# Fitting a minibinder to a Nostoc DUF4359 protein

The surface covered by this 94-residue minibinder belongs to a DUF4359 domain-containing protein from Nostoc. Strands supply isoleucines and a proline, a helical stretch adds threonine, serine and leucine, and nearby loops carry aromatic rings and lysines. The binder lay across this patch with its first and third helices.

Target sequence: MSQISAHIPSSIASFSVISQIARKIRIVPLAFLLISTVPTWFLTEAIAPQVVRAYTARVDLAIDRLPEENYETILRRAEAAARAAAQRSFDQDILVTDVSIIISVQSYGAIAPVLTLEVSRPEWRNRPDAQNWATYFKTARSLLFFEK

Starting binder sequence: GNKTRAEIALDEIRGVEEYFDWAFEFYGDKAKENRGDGEKYRKYKRIVKKLRKYRKSFRKMAAYFLKNKDLNDKENFEQFEEKYEEFLELLLNL

In silico complex, binder last:
């Protein structure tokens, strides 16, 4: 999409001074030249500095519960999915400094979040282990294995 | 495994609050993703509306027990658990 940066009105300072001097027709071309230089510096400032920012990659991923899968196995699969998503996020974009990943599990039309993985790039580099950085939702077992 | 009954109830309350934080974002995003499909949009907006009502009701129930009941007492804990399980059933039928 277009890069429409708000221009900062520069004081093209001297225009009113130049008009004071323009008693002859010959000065008009000079005033026109001064006016025409303003767009150039706007374009330079609008283009140069807004490209690079560190950011948090956010991933929301749902996996299906497998037939007769117990909760411990669901947790191991959720952790593996979170680990893969974190590694992929950091590998795909050097500007990602943090990841925030939520893994949900779907079962029989219900869906429950199982864990979040929130970790910085230095922390992940030091210990690339989903279990260490994950926070687990307490309600997941109850919702996925609810028995009346 | 050495949690007291009161600690178990507090964990369950915290877990429900964590669920609501997730659910509002999840179902809110589903509504946004389906703005062009009026039936799905209304479905997800209704779910978000139910979640607001259920969170309010759950907080009132939890506050009542936390303020007025000793949750280490077996009978009080069992009453809390019954209400908590009724609430889980509501969440399964959004």
């Amino acid at each position: 999409m277009s890069q429409i940066s708000a221009h900062i009105p520069s004081s093209i300072a001297s225009f009113s001074v130049i008009s004071q001097i323009a008693r002859k027709i010959r000065i008009v071309p000079l005033a026109f030249l001064l006016i025409s230089t303003v767009p150039t510096w706007f374009l330079t400032e609008a283009i140069a500095p807004q490209v690079v920012r560190a950011y948090t990659a956010r991933v929301d991923l749902a996996i299906d519960r497998l037939p007769e899968e117990n909760y411990e196995t669901i947790l191991r699969r959720a952790e593996a999915a979170a680990r893969a998503a974190a590694q992929r996020s950091f590998d795909q974009d050097i500007l990602v400094t943090d990841v925030s990943i939520i893994i949900s599990v779907q079962s029989y039309g219900a869906i429950a979040p199982v864990l979040t993985l929130e970790v910085s790039r230095p922390e992940w580099r030091n210990r690339p282990d989903a279990q260490n950085w994950a926070t687990y939702f307490k309600t997941a077992r109850s919702l996925l294995f609810f028995e009346k | 495994g050495n949690k007291t009954r009161a600690e178990i109830a507090l964990d369950e309350i915290r877990g429900v609050e964590e669920y609501f934080d997730w659910a509002f974002e999840f179902y809110g995003d589903k509504a946004k993703e389906n703005r062009g499909d009026g039936e799905k949009y209304r479905k997800y907006k209704r779910i978000v509306k139910k979640l607001r009502k259920y969170r309010k009701s759950f907080r009132k129930m939890a506050a009542y027990f936390l303020k007025n009941k000793d949750l280490n007492d077996k009978e009080n804990f069992e009453q809390f658990e019954e209400k908590y399980e009724e609430f889980l059933e509501l969440l399964l039928n959004l």

Each round made one substitution in the template, meaning the best design so far, and was compared with it. All structures and outcomes here were computed from models of the interface, and none was measured.

## Around target L143 and K138

Round 1 made L91I in binder helix 3, where the leucine only grazed target L143. The model said that the substitution strengthened the interface. Isoleucine packed against L143, and elsewhere binder E18 gained a hydrogen bond to the backbone of target K138. Branching closer to the backbone may have put hydrophobic bulk where L143 could reach it. This variant became the template.

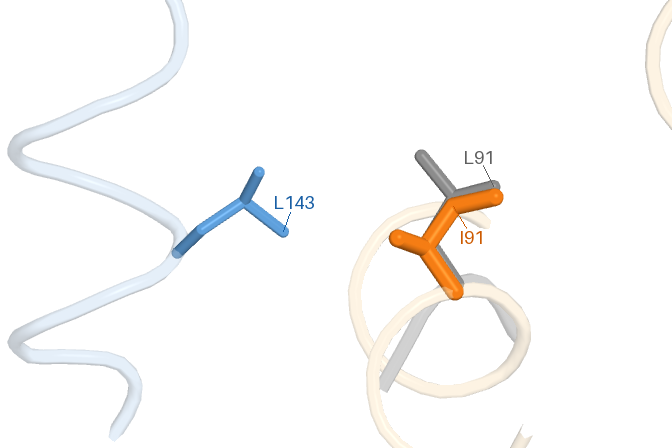
L91I beside target L143, with the old side chain in gray, the new one in orange and the target in blue. The close-ups each come from a single predicted structure, whose polar contacts are dashed; the discussion ignores those that don't recur across predictions.

Round 2 tried R14E in helix 1, where the arginine had no lasting contact with the target. Predicted affinity increased relative to the template. The glutamate formed a salt bridge with target K138, so the gain probably came from offering that lysine an opposite charge in place of a like one. R14E was carried forward.

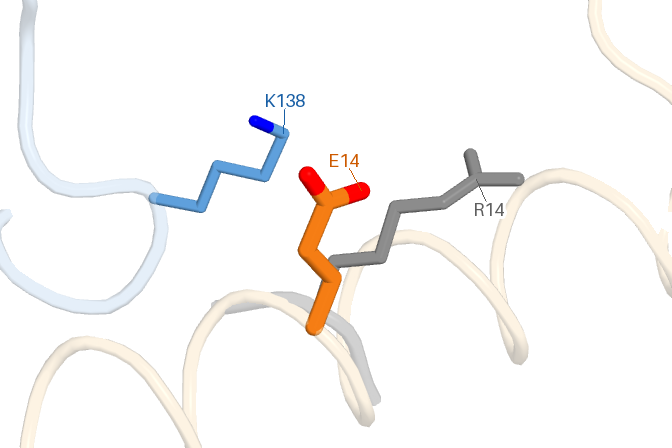
R14E shown with target K138.

## The binder's N-terminus and the target's strands

Round 3 made G1S at the binder's first residue, a loop glycine that did not engage the target. The modelled complex held together as before. Serine found no partner either, as might be expected away from the interface, and the template kept its glycine.

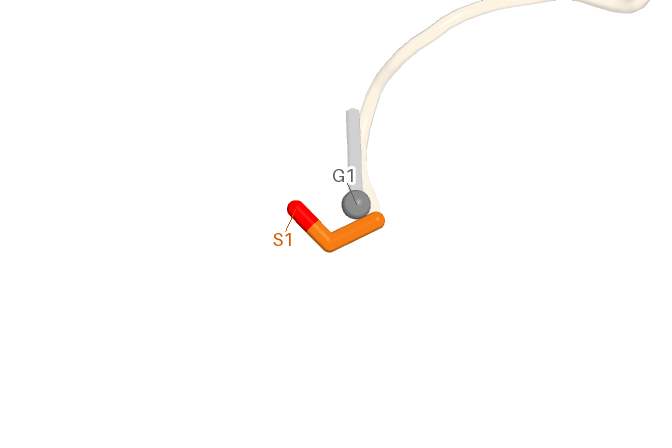
G1S, with no target residue near enough to be drawn.

Round 4 tested W22F in helix 1, where the tryptophan lay against target I102, I111, P113 and F137. The computed verdict on binding was unfavorable. Phenylalanine reached the same residues, and binder Y84 even gained a hydrogen bond to target S142. The smaller ring presumably covered this broad hydrophobic patch less completely, and W22 stayed.

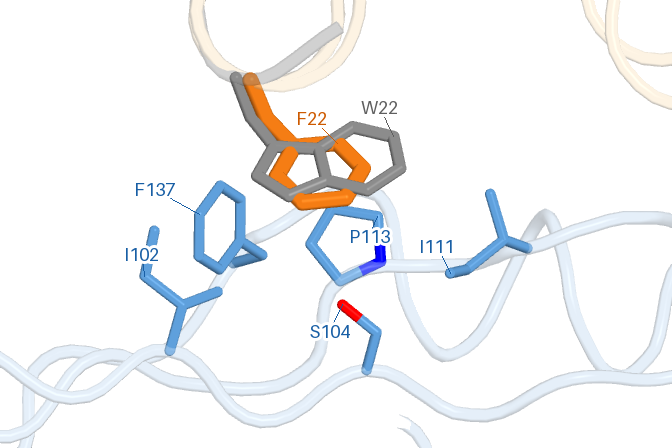
W22F among target I102, S104, I111, P113 and F137.

## Along the target's helical stretch

Round 5 introduced Y84R in helix 3, where the tyrosine brushed target T139 and S142. The predicted effect on binding was positive. Arginine made only glancing contact with S142, so the contacts do not explain the gain. Y84R joined L91I and R14E in the template.

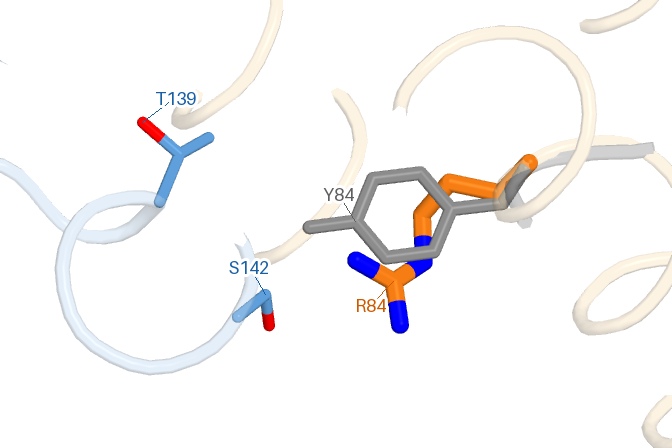
Y84R next to target T139 and S142.

Round 6 made G15E in helix 1, at a glycine just within reach of target K138 and T139. This binder was predicted to hold the target far more loosely. The glutamate pressed against both residues, but binder E18 lost its hydrogen bond and salt bridge to K138, and binder W22 lost touch with target I102. Glycine, which was retained, probably lets the helix approach more closely than a long side chain allows.

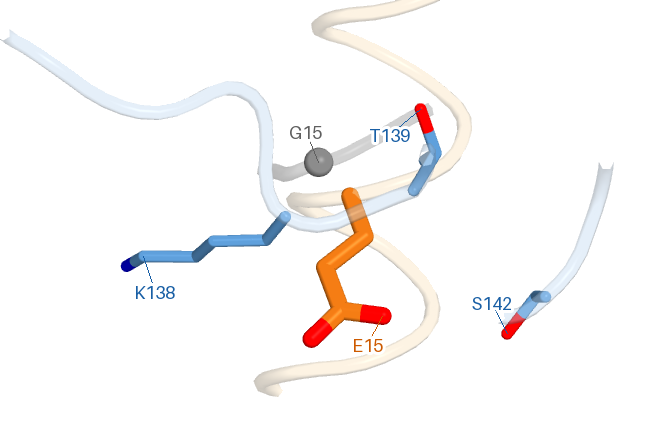
G15E with target K138, T139 and S142.

Round 7 tried L92K in helix 3, replacing a leucine that rested on target L143 and F146. According to the model, the interface weakened greatly. Lysine still met L143 and hydrogen-bonded to the backbone of target S142, but the binder shifted. Neither K92 nor binder L88 now packed against F146, and binder E18 lost its hydrogen bond to target K138. A new polar bond was apparently poor compensation for disrupted hydrophobic packing, so L92 remained.

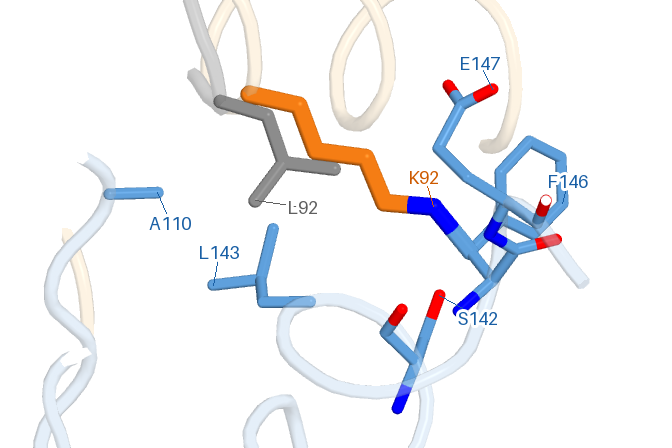
L92K near target A110, S142, L143 and F146.

Round 8 tested Y19A in helix 1, where the tyrosine spanned target P113 and L143. Computed affinity fell far below the template's. The model could not place this variant on the target with confidence, so its contacts are unknown. The ring likely fills the space between the target's strand and helix, which a methyl group cannot do. Y19 was kept.

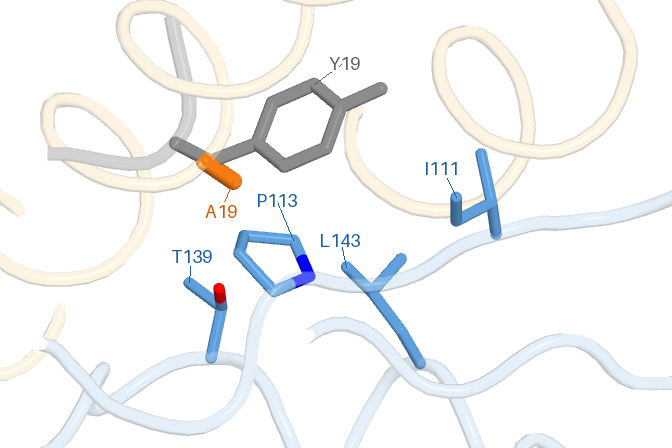
Y19A laid onto the template's pose, with target I111, P113, T139 and L143.

## Beside target F137 and F146

Round 9 made E18L in helix 1. The glutamate had leaned on target F137 while holding target K138 through a backbone hydrogen bond and a salt bridge. With the substitution, the predicted complex became much weaker. Leucine kept only the F137 contact, and binder E85 came away from target F146. New contacts from binder Y19 to target T139 and from binder E89 to target K148 did not make up the difference. A purely hydrophobic side chain seems ill suited to this partly polar spot, and the template was unchanged.

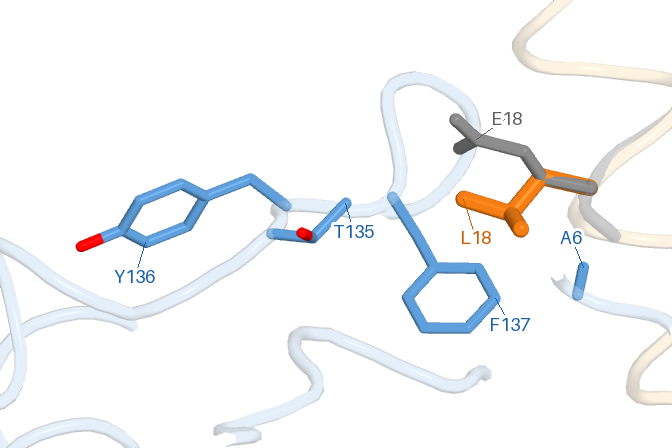
E18L with target T135, Y136 and F137, the old binder laid onto the new pose.

Round 10 tried E18H, replacing the same glutamate beside target F137 and K138. The modelled verdict on binding was neutral. Histidine also kept only the F137 contact, and binder E85 again left target F146. However, the binder shifted, with its D11 forming a salt bridge to K138 and its Y19 settling against target T139. Histidine's polarity and the replacement salt bridge may together have offset the losses. The template retained E18.

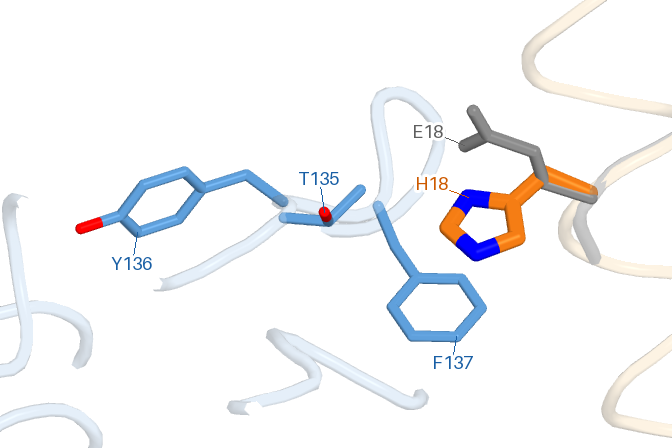
E18H with target T135, Y136 and F137, the old binder superimposed on the new pose.

Round 11 made L88A in helix 3, where the leucine nestled against target L143 and F146. The computed effect on binding was strongly negative. No reliable arrangement of the complex emerged. Trimming the side chain probably left a hollow in the hydrophobic contact made by helix 3, and the substitution was dropped.

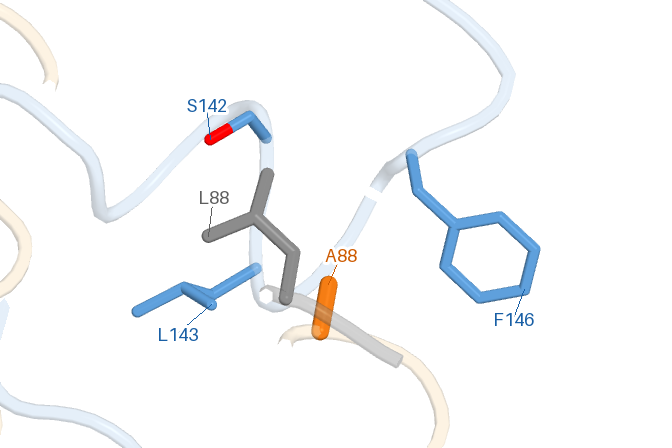
L88A facing target S142, L143 and F146.

Round 12 tested E18V, again at the glutamate that touched target F137 and bonded to K138. The variant was predicted to bind much more loosely than the template. Valine contacted F137 alone, while binder W22 lost target I111 and binder E85 lost target F146. Like leucine, valine offers no polar group, and its branched shape also suits helices poorly. Both features may have contributed, and E18 stayed.

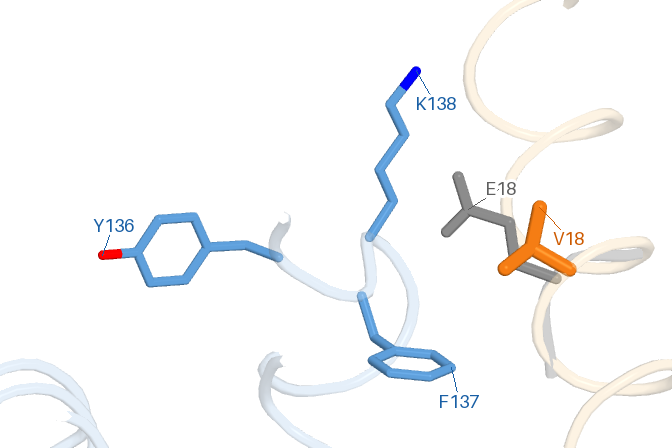
E18V alongside target Y136, F137 and K138.

Round 13 introduced L88R at the leucine lying against target L143 and F146. The model reported a much weaker interface. Arginine kept both contacts and added a hydrogen bond to the backbone of target S142, yet binder E18 lost both bonds to target K138 and binder E85 lost F146. Together with the alanine result, this suggests that the site needs a hydrophobic side chain of about leucine's size. L88 was retained.

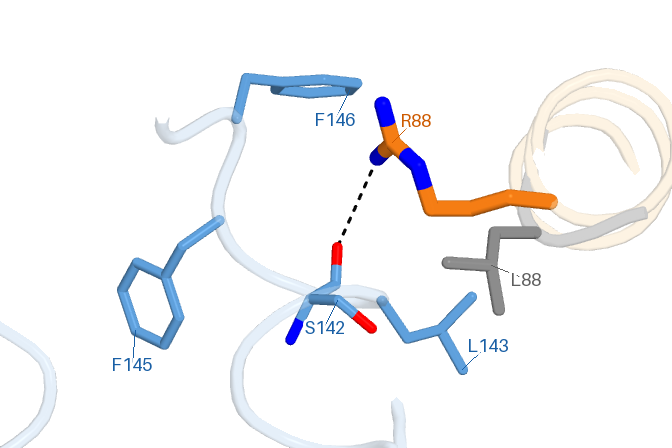
L88R with target S142, L143, F145 and F146.

## Around the rim of the interface

Round 14 made R84M in helix 3, where the arginine skimmed target S142. Predicted affinity decreased against the template. Methionine had no consistent target contact, and binder E89 gained a salt bridge to target K148 while binder E85 lost target F146. A charged side chain may suit this edge better than methionine or tyrosine, though the contacts give no clear reason. R84 stayed.

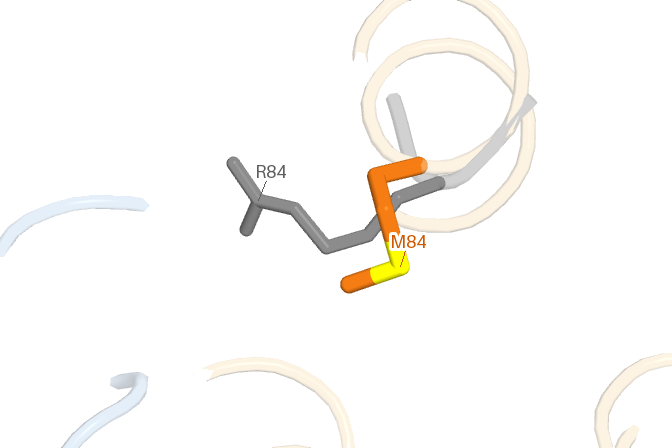
R84M, with the old binder laid onto the new pose and no target residue close enough to draw.

Round 15 tried E25S in helix 1, at a glutamate with no stable partner on the target. The computed complex remained about as strong as before. Serine made no regular contact either, and binder E85 parted from target F146, which suggests that this contact matters little by itself. The substitution was not carried forward.

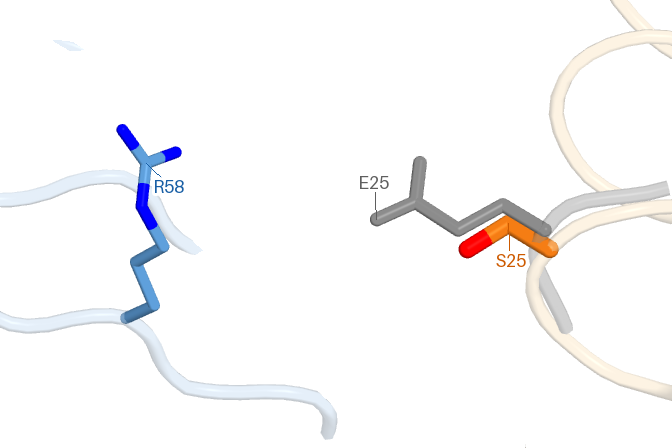
E25S shown with target R58.

Round 16 tested Y27V in helix 1, where the tyrosine lightly touched target I111. The predicted verdict on binding was strongly unfavorable. The model found no trustworthy placement for the binder, a result that so slight a contact does not explain. The ring might support the binder's own fold, and the template kept it.

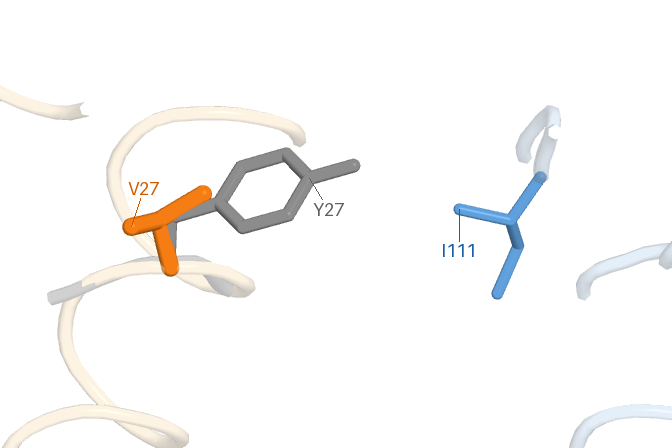
Y27V laid onto the template's pose, beside target I111.

## Helix 3 and the target's F146 loop

Round 17 made L92Y at the leucine seated on target L143 and F146. The modelled effect on binding was sharply negative. Tyrosine kept F146 and reached target A110 but gave up L143. As with lysine, only part of leucine's packing survived, which points to a need for a compact aliphatic shape. L92 remained.

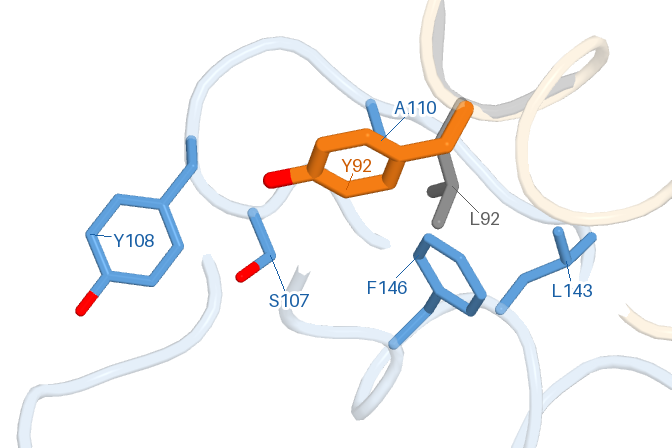
L92Y with target A110, L143 and F146, the old binder laid onto the new pose.

Round 18 tried E89I, where the glutamate lay against target F146. This binder was predicted to grip the target more loosely. Isoleucine touched both F146 and target K148, but binder L88 lost its packing against target L143. The branched side chain may have nudged the helix, and it removed a negative charge near K148. E89 was kept.

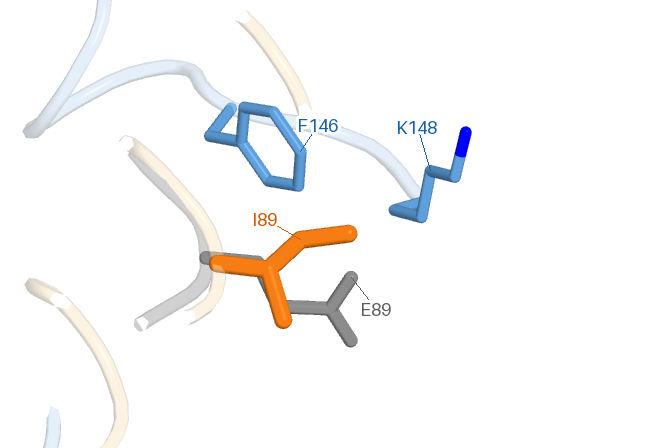
E89I next to target F146 and K148.

## The whole interface

The best design was L91I/R14E/Y84R, the template since round 5. Its predicted binding was far better than that of the starting design, and its interface was modelled with confidence.

Final binder sequence: GNKTRAEIALDEIEGVEEYFDWAFEFYGDKAKENRGDGEKYRKYKRIVKKLRKYRKSFRKMAAYFLKNKDLNDKENFEQFEEKREEFLELILNL

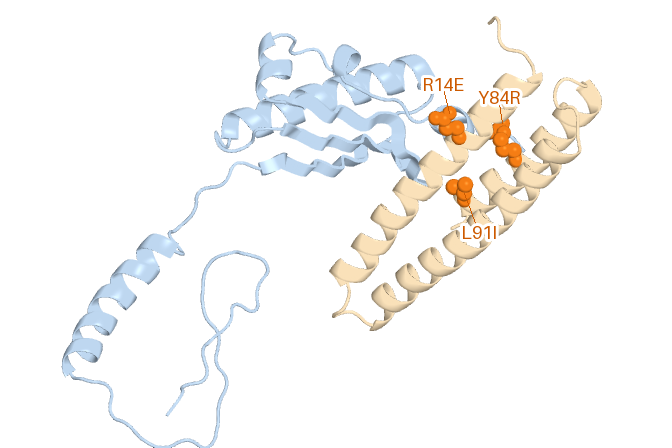
The final complex, with the target in pale blue, the binder in pale orange and the side chains of L91I/R14E/Y84R as orange spheres.

The predictions favor a binder that covers this target's hydrophobic surface with well-fitted side chains. On helix 1, that means large aromatics: Y19 over target P113 and L143, and W22 across the strands and target F137. Binder Y27 was also preferred to valine despite its slight contact. On helix 3, it means aliphatic residues, with L88 and L92 against target L143 and F146, and I91 against L143.

Around target K138, the predictions favor glutamate at binder position 14 and a polar residue at 18, either glutamate or histidine, with glycine at 15 leaving room for a close approach. At the rim they prefer binder R84 and E89, while positions 1 and 25 tolerated serine. They argue against shrinking the aromatics, crowding position 15, making position 18 hydrophobic, or trading the leucines at 88 and 92 for residues that are charged or very different in size.